Student: A proline in a loop of the target, an oxidoreductase from Hyphomicrobiales, sits against a cluster of the minibinder's phenylalanines.

The target sequence is: MHWQSAIITRIEKLSPRVKSFFFRLPEPISFRPGQHLVLRLTALDGYRAQRSYSIASAPGPGKAEELELTIERFDDGEVSPFMHDAAQVDDEIELGGPIGGHFNWSPEDGGPVLFIGGGSGVVPFMSMLRHRAAIGSRVPVALVSQRDCVRICCSSTNYRNWLPSTMALA

The starting binder is: ERERIMQAFSKDGNSKLSRINLDDDPDDVLELVKELFYEFLIEILRENGEDFDDDEEIEKLKARSTIEVVRVGGGIKARFSIQ

Modelled complex:
Amino acid sequence: MHWQSAIITRIEKLSPRVKSFFFRLPEPISFRPGQHLVLRLTALDGYRAQRSYSIASAPGPGKAEELELTIERFDDGEVSPFMHDAAQVDDEIELGGPIGGHFNWSPEDGGPVLFIGGGSGVVPFMSMLRHRAAIGSRVPVALVSQRDCVRICCSSTNYRNWLPSTMALA
Amino acid sequence: ERERIMQAFSKDGNSKLSRINLDDDPDDVLELVKELFYEFLIEILRENGEDFDDDEEIEKLKARSTIEVVRVGGGIKARFSIQ
Repeated sequence: MHWQSAIITRIEKLSPRVKSFFFRLPEPISFRPGQHLVLRLTALDGYRAQRSYSIASAPGPGKAEELELTIERFDDGEVSPFMHDAAQVDDEIELGGPIGGHFNWSPEDGGPVLFIGGGSGVVPFMSMLRHRAAIGSRVPVALVSQRDCVRICCSSTNYRNWLPSTMALA
Repeated sequence: ERERIMQAFSKDGNSKLSRINLDDDPDDVLELVKELFYEFLIEILRENGEDFDDDEEIEKLKARSTIEVVRVGGGIKARFSIQ
């Protein structure tokens, strides 16, 4: 796994327990929606703590020079409390990856697709939906959160691409 | 426009969508996910001119199709396929 020191360029508070962190990558990366980065913190005595976080931003047309991690704070964690309570813009943070490939999805994989998530479990689907929007796809997708209504992105003109030819269509 | 229509069906605060608990028994979660997916699929098909007001046609659709369900971290991805 390849490690680099990324620079925090922006921090956005999304809720009392959730923040997005934007990183500039000195070594641009290629990734697919649904992949993760490993965030590693090293203490002065050499102790290391690390946690995987799903990439929230879309991959874009080329290698990504910046990306977004959306991090939920857990009181009993090590990495998330530091990121929420101490990390600042211009801090250098070690990021490793990208990792993960089994659960990826993009519009060329077809649909329709239903995503269901709660808490930070929605972050990989955010990357997927942002990518879908960026490339102008109309593959039908619905996102369900445990507490919120369904958000559905549909296309009436492309449903034939994901239905068998033997099924009657109007 | 279609996004607004589907959200209206889930706005009442007691929709079956708000009752999903991913930590419940896996078989119960799978059944609820399948039920939701068929509702989603039927609404898409009706909006594209398919006639699925007949219970027999709905059961034929269910008999010919599968819902592939995969966990993604703490979430679920479900995909429709027709045999």

What surrounds that proline?

Tutor: The structures and binding outcomes here are all predictions, with no measurements behind them. Binder Phe37, Phe40 and Phe80 meet that proline, target Pro112. Nearby, the binder's second strand pairs with a target strand, Ile76 and Ala78 forming backbone hydrogen bonds with target Ile116 and Leu114. The binder's helices cover the largely nonpolar surface alongside.

Student: How do the binder swaps Asn48Arg and Ala78Gln together change affinity?

Tutor: They probably lower it, so the starting design remains the current lead. Asn48, in the third helix, rests against target Ser156 and Tyr159, while Ala78 belongs to the paired strand. The longer side chains may crowd either site, but this candidate has no reliable modelled placement, and neither swap can be singled out.

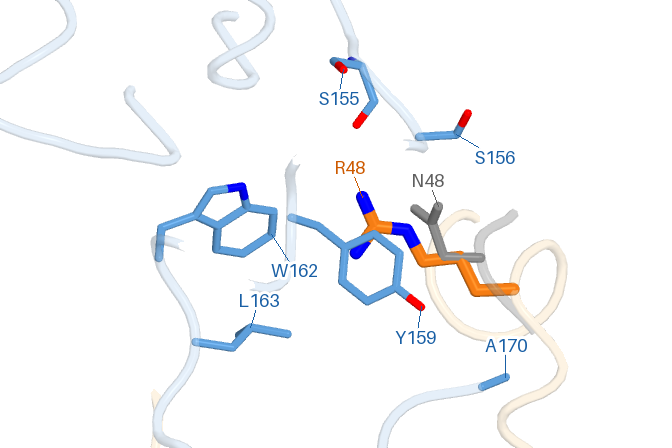
Asn48Arg is laid onto the earlier pose, with the old side chain gray, the new one orange, and target residues including Ser156, Tyr159 and Trp162 blue. Only one of the repeated predictions is pictured each time, with dashes for its possible hydrogen bonds; some don't hold up in repeat predictions, and the text doesn't count them.

Student: Assume Met6Glu and Ile76Met are introduced. Is binding predicted to drop?

Tutor: No, it's predicted to stay level, and neither is kept. In the first helix, Glu6 gives up methionine's packing against target Ile152, while Met76 retains the backbone bond to target Ile116. Binder Ile20 loses its bond to target Gln146, but binder Glu50 gains one to target Tyr159, so gains may offset losses.

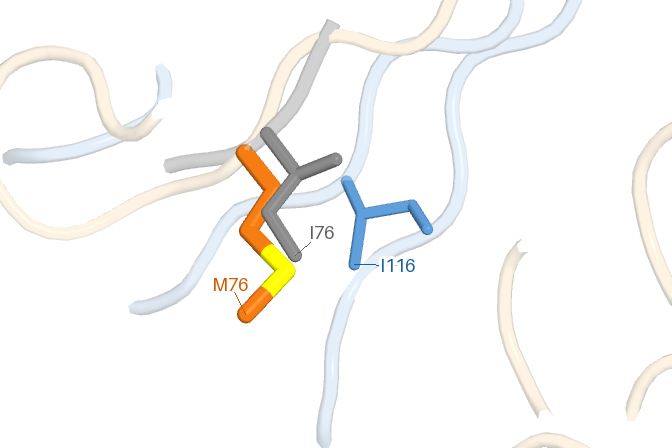
Ile76Met is shown beside target Ile116.

Student: Might the Arg2Lys candidate be expected to bind more poorly?

Tutor: No, binding should be similar, and the current lead stands. Arg2, in the first helix, leans on target Cys154. Lysine keeps the charge but finds no lasting partner, which suggests that this contact contributes little.

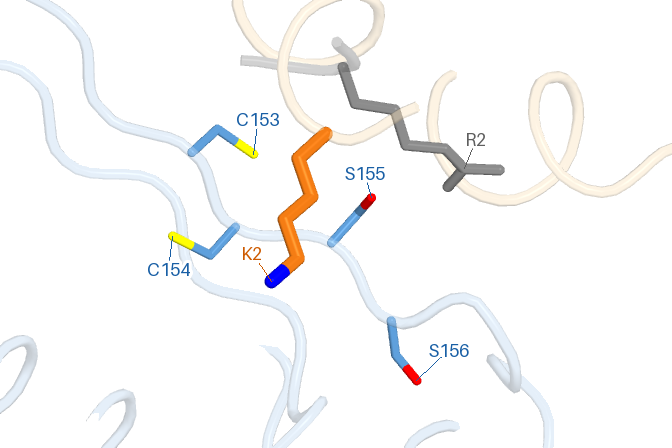
Arg2Lys is shown with target Cys153 through Ser156.

Student: Does binding get worse or better with Ile20Leu?

Tutor: Better, most likely, and this becomes the current lead. Ile20, in a loop, hydrogen-bonds through its backbone to target Gln146, whereas Leu20 nestles against target Ile116. The binder shifts, and its Met6 leaves target Ile152. Moving the side chain's branch one carbon outward may let it fit the nonpolar strand surface more closely.

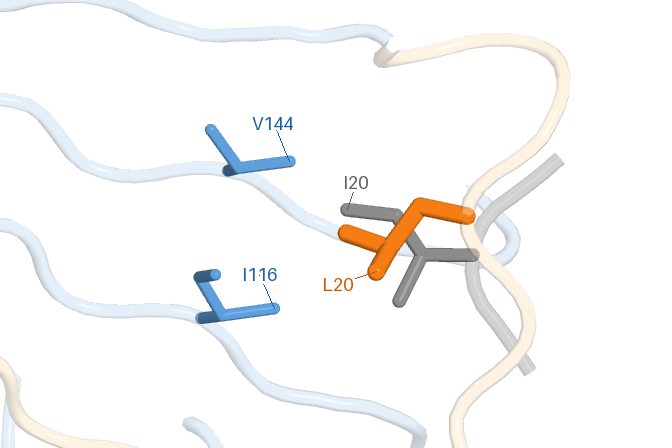
Ile20Leu is shown with target Ile116 and Val144.

Student: Would Leu22Phe be a step backward?

Tutor: Yes, predicted binding worsens, so leucine stays. In the current lead, this loop residue lies against target Ile116 and Gln146, with a backbone hydrogen bond to the latter. With phenylalanine, no convincing bound arrangement emerges. Perhaps the rigid ring is too bulky for the space.

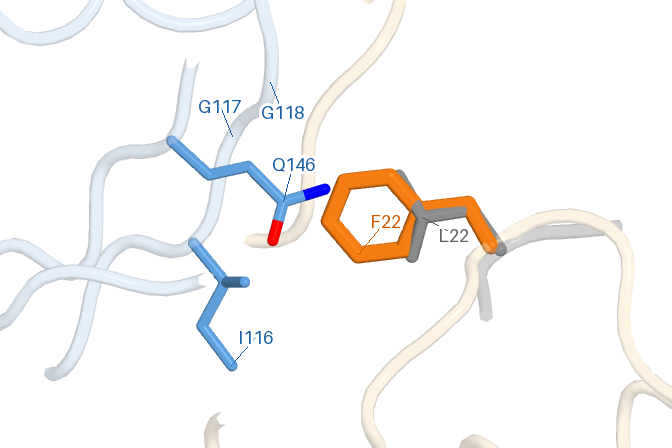
Leu22Phe is shown with target Ile116, Gly117, Gly118 and Gln146.

Student: What do Val70Leu and Ile76Phe do to affinity?

Tutor: They probably reduce it, and both are dropped. Position 70, on the binder's first strand, still touches target Phe103, and position 76 still pairs with target Ile116. Both side chains grow, but the unchanged contacts don't explain the decline.

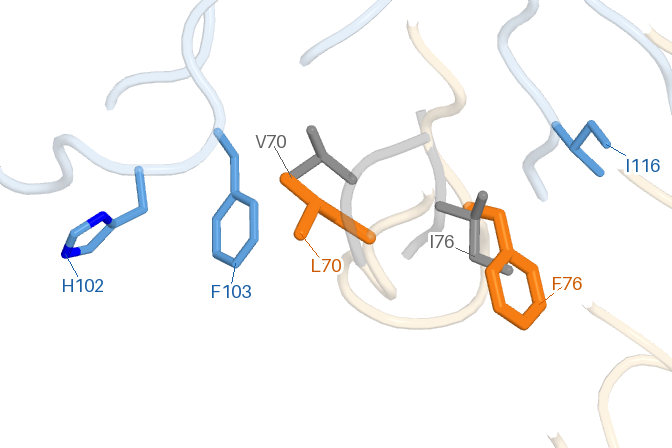
Ile76Phe and Val70Leu are shown with target His102, Phe103 and Ile116.

Student: Suppose Leu22Ser and Val70Ile go in together. Is binding predicted to fall?

Tutor: Yes, a fall is predicted, so the current lead holds. Leu22 normally meets target Ile116 and Gln146, and Val70 meets target Phe103, but this candidate cannot be placed with confidence. Small, polar serine plausibly sacrifices leucine's nonpolar packing, although Val70Ile may share the blame.

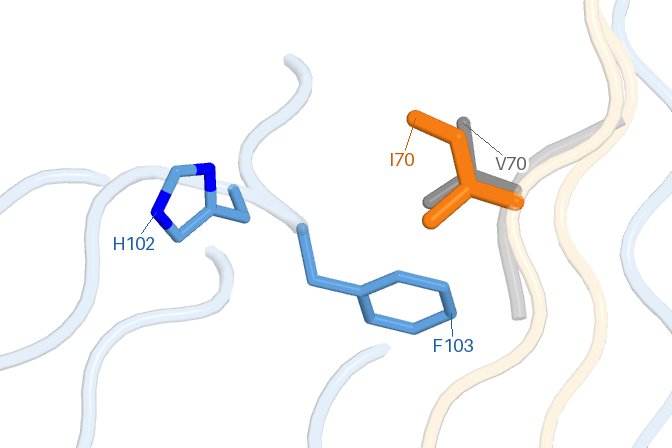
Val70Ile is shown beside target His102 and Phe103.

Student: Might Leu20Val be expected to weaken binding?

Tutor: Yes, poorer binding is expected, and Leu20 stays. Valine loses the packing against target Ile116. The binder shifts, restoring the backbone bond from position 20 to target Gln146 and the contact of binder Met6 with target Ile152. Valine branches next to the backbone, as isoleucine does, which may be why it brings back the starting contacts.

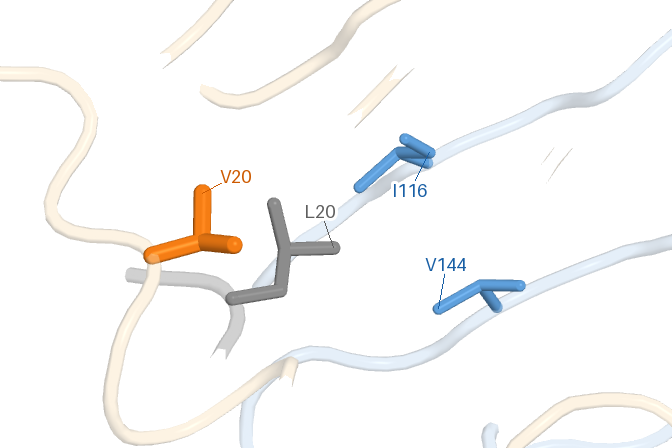
Leu20Val is shown with target Ile116 and Val144.

Student: Can you tell me whether binding gets worse or better with Leu20Phe?

Tutor: Worse, most likely, so it is set aside. The binder moves, and phenylalanine also trades packing against target Ile116 for the backbone bond to target Gln146. Since isoleucine, valine and phenylalanine are all nonpolar, leucine's advantage seems to lie in its shape.

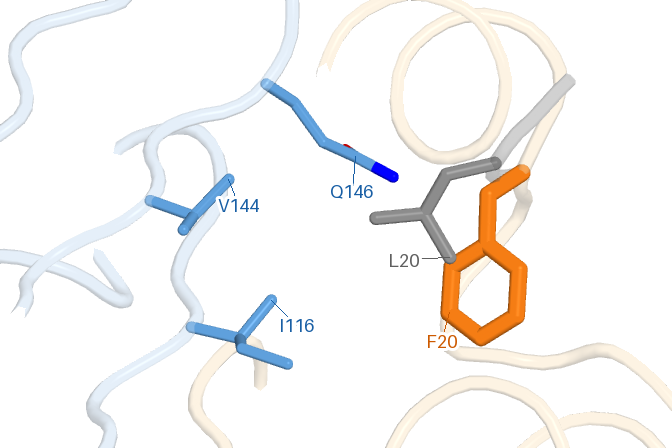
Leu20Phe is shown with target Ile116, Val144 and Gln146.

Student: Would Arg4Glu set this binder back?

Tutor: No, the prediction is more like standing still, and the swap isn't kept. The binder repositions, but neither side chain at this first-helix position holds a contact with the target, which may be why reversing the charge matters little.

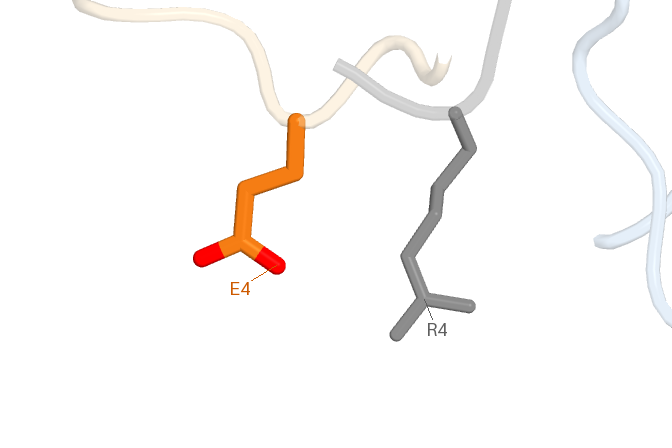
Arg4Glu is shown with the old binder laid onto the new pose and no target residue close enough to draw.

Student: How does Leu22Val change affinity?

Tutor: It probably lowers it, leaving the current lead in place. Leucine reaches target Ile116 and Gln146, while the valine candidate has no dependable placement. Taken with phenylalanine and, less cleanly, serine, this suggests that the loop needs leucine's particular length and shape.

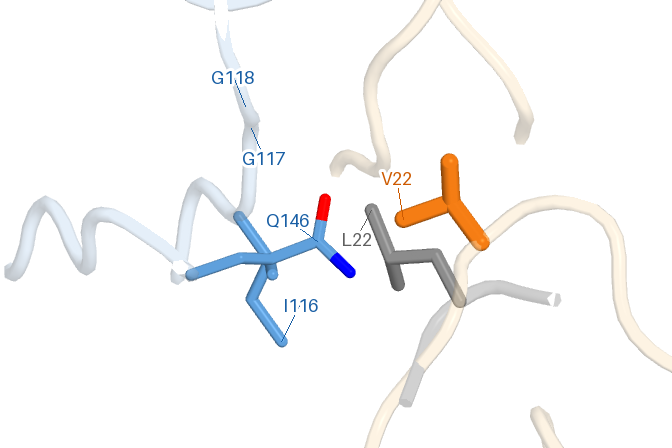
Leu22Val is shown with target Ile116, Gly117, Gly118 and Gln146.

Student: Assume Arg4Glu is combined with Lys77Asn. Is binding predicted to drop?

Tutor: Yes, it's predicted to drop, and neither is carried forward. Lys77, on the paired strand, lies across target Phe103 and Phe115 and hydrogen-bonds to the backbone of target Asn104. In the shifted complex, Asn77 meets target Phe125 instead, and binder Gly74 loses its backbone bond to target Gly118. Glu4 only grazes target Cys154 and looks neutral alone, so suspicion falls on asparagine, which lacks lysine's long hydrocarbon stem.

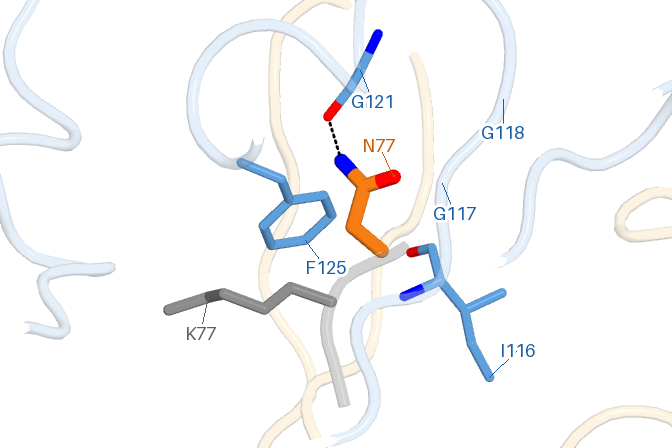
Lys77Asn is shown near target Ile116, Gly118 and Phe125, with the old binder laid onto the new pose.

Student: Might the Lys77Met candidate bind more poorly?

Tutor: No, it is expected to bind better, and it becomes the current lead. Met77 gives up lysine's contacts with target Phe103 and Asn104, keeps Phe115, and adds Trp105 and Val113. A long, uncharged side chain seems to suit this aromatic, nonpolar patch better than lysine or asparagine does. As the binder shifts, its Glu50 gains a hydrogen bond to target Tyr159. The bond from binder Gly74 to target Gly118 disappears here too, so losing it need not spoil a candidate.

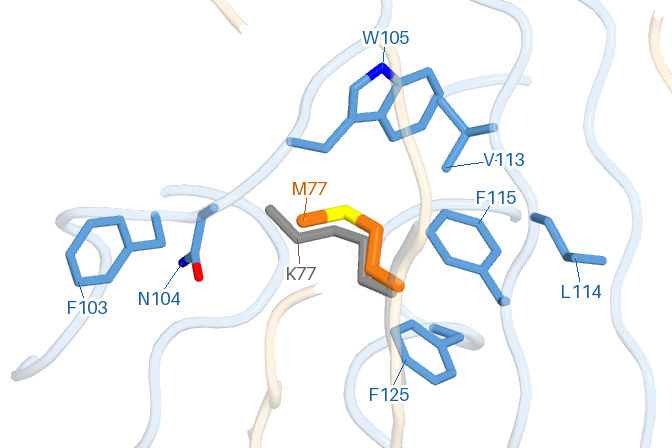
Lys77Met is shown with target residues including Phe103, Trp105, Val113 and Phe115.

Student: Is binding worse or better with Glu1Asp?

Tutor: Most likely neither, so Glu1 stays. It has no stable target partner, whereas Asp1 forms a salt bridge with target Arg138, and binder Glu3 gains one with target Arg132. Charge pairs near a flexible chain end may barely repay the cost of shedding water and losing mobility.

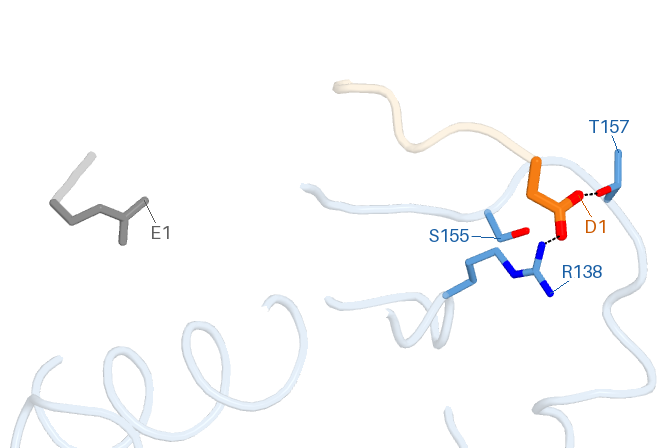
Glu1Asp is shown with target Arg138, Ser155 and Thr157, with the old binder laid onto the new pose.

Student: Would Asn48Ala be a step backward?

Tutor: No, predicted binding hardly moves, and the current lead is unchanged. Asn48 hydrogen-bonds to the backbone of target Ser156 and touches target Tyr159. Alanine loses the bond but sits against both residues, so that bond appears dispensable.

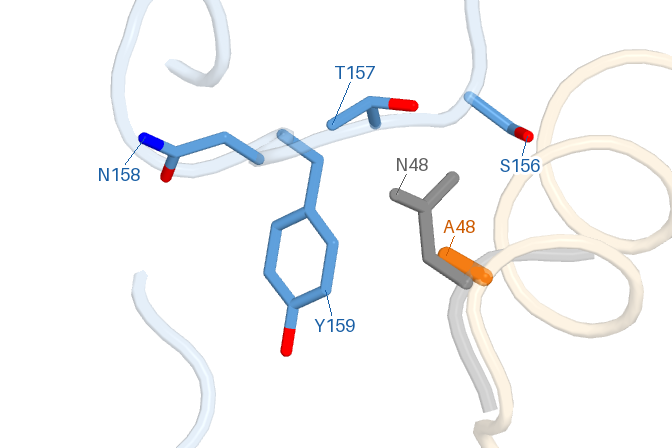
Asn48Ala is shown with target Ser156 through Tyr159.

Student: How do Arg4Leu and Lys11Gly affect affinity?

Tutor: They probably leave it unchanged, and neither is adopted. Position 4 in the first helix and position 11 in the following loop make no persistent target contact before or after, so removing their positive charges apparently costs little.

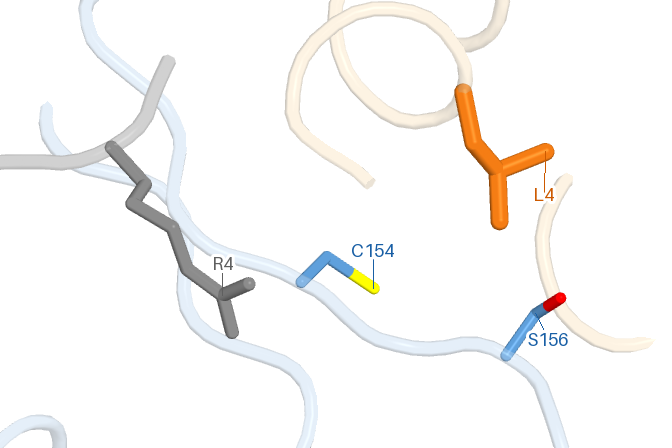
Arg4Leu is shown near target Cys154 and Ser156, with the old binder laid onto the new pose.

Student: Suppose Gly74Tyr and Phe80Leu are introduced. Is binding predicted to drop?

Tutor: No, it's predicted to rise, making this the current lead. Gly74, in the loop between the binder's strands, only brushes target Gly121. Tyr74 rests on target Gly118 and bonds to it backbone to backbone, which may extend the strand pairing. On the second strand, Phe80 touches target Gly111, Pro112, Leu163, Pro164 and Met167, of which the smaller Leu80 keeps only Pro164. The binder resettles, moving its Val72 off target Pro124 and Phe125 and bringing both Val72 and Met77 onto target Phe103. The swaps arrive together, so neither can take the credit alone.

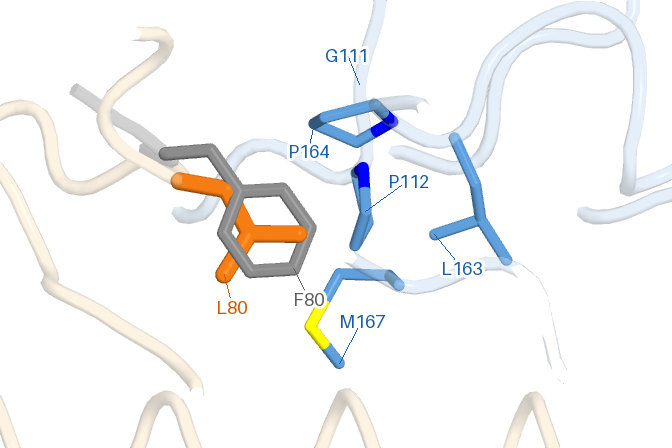
Phe80Leu is shown with target Gly111, Pro112, Leu163, Pro164 and Met167.

Student: Might Gly13Ala be expected to give poorer binding?

Tutor: No, similar binding is expected, and glycine stays. The modelled binder shifts, but this loop position has no settled contact with the target, with or without the added methyl group.

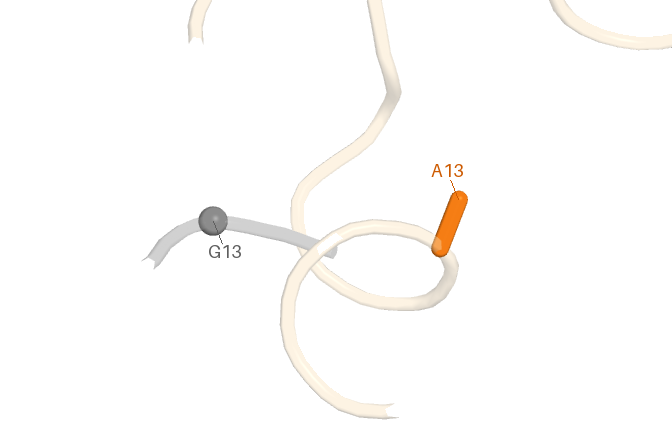
Gly13Ala is shown with the old binder laid onto the new pose and no target residue within drawing range.

Student: Which design comes out best overall?

Tutor: The one carrying Ile20Leu, Gly74Tyr, Lys77Met and Phe80Leu, which is predicted to bind far better than the start.

Its sequence is: ERERIMQAFSKDGNSKLSRLNLDDDPDDVLELVKELFYEFLIEILRENGEDFDDDEEIEKLKARSTIEVVRVGYGIMARLSIQ

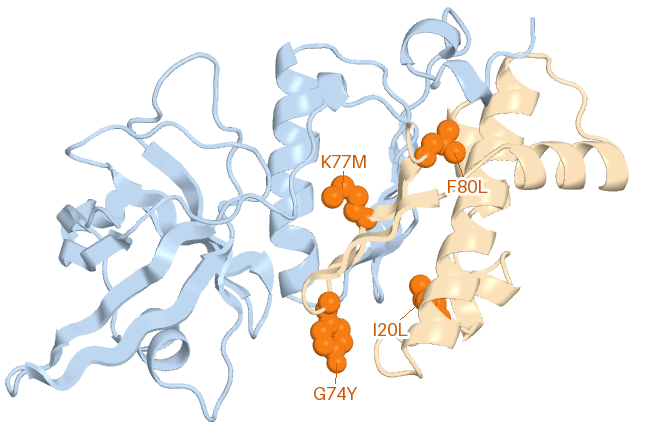
The final complex shows the target in pale blue and the binder in pale orange, with side chains that differ from the start as orange spheres.

Student: What does this target want from a binder?

Tutor: The predictions favor a paired strand flanked by well-fitted nonpolar side chains. The backbones of binder positions 74, 76 and 78 bond to target Gly118, Ile116 and Leu114. Binder Phe37, Phe40, Leu41 and Ile44 cover target Pro112, though no swap tests them.

On the binder, position 77 favors long, uncharged methionine against target Phe103, Trp105, Val113 and Phe115. Position 20 favors leucine against target Ile116. Leucine is also preferred at 22, although it isn't among the final design's contacts, and Tyr74 and Leu80 are favored as a pair.

The predictions argue against isoleucine, valine or phenylalanine at 20, valine or phenylalanine at 22, and probably short polar residues at 22 or 77. They also disfavor Asn48Arg with Ala78Gln, and Val70Leu with Ile76Phe. Swaps near the binder's amino terminus bring little predicted benefit, even when they add salt bridges.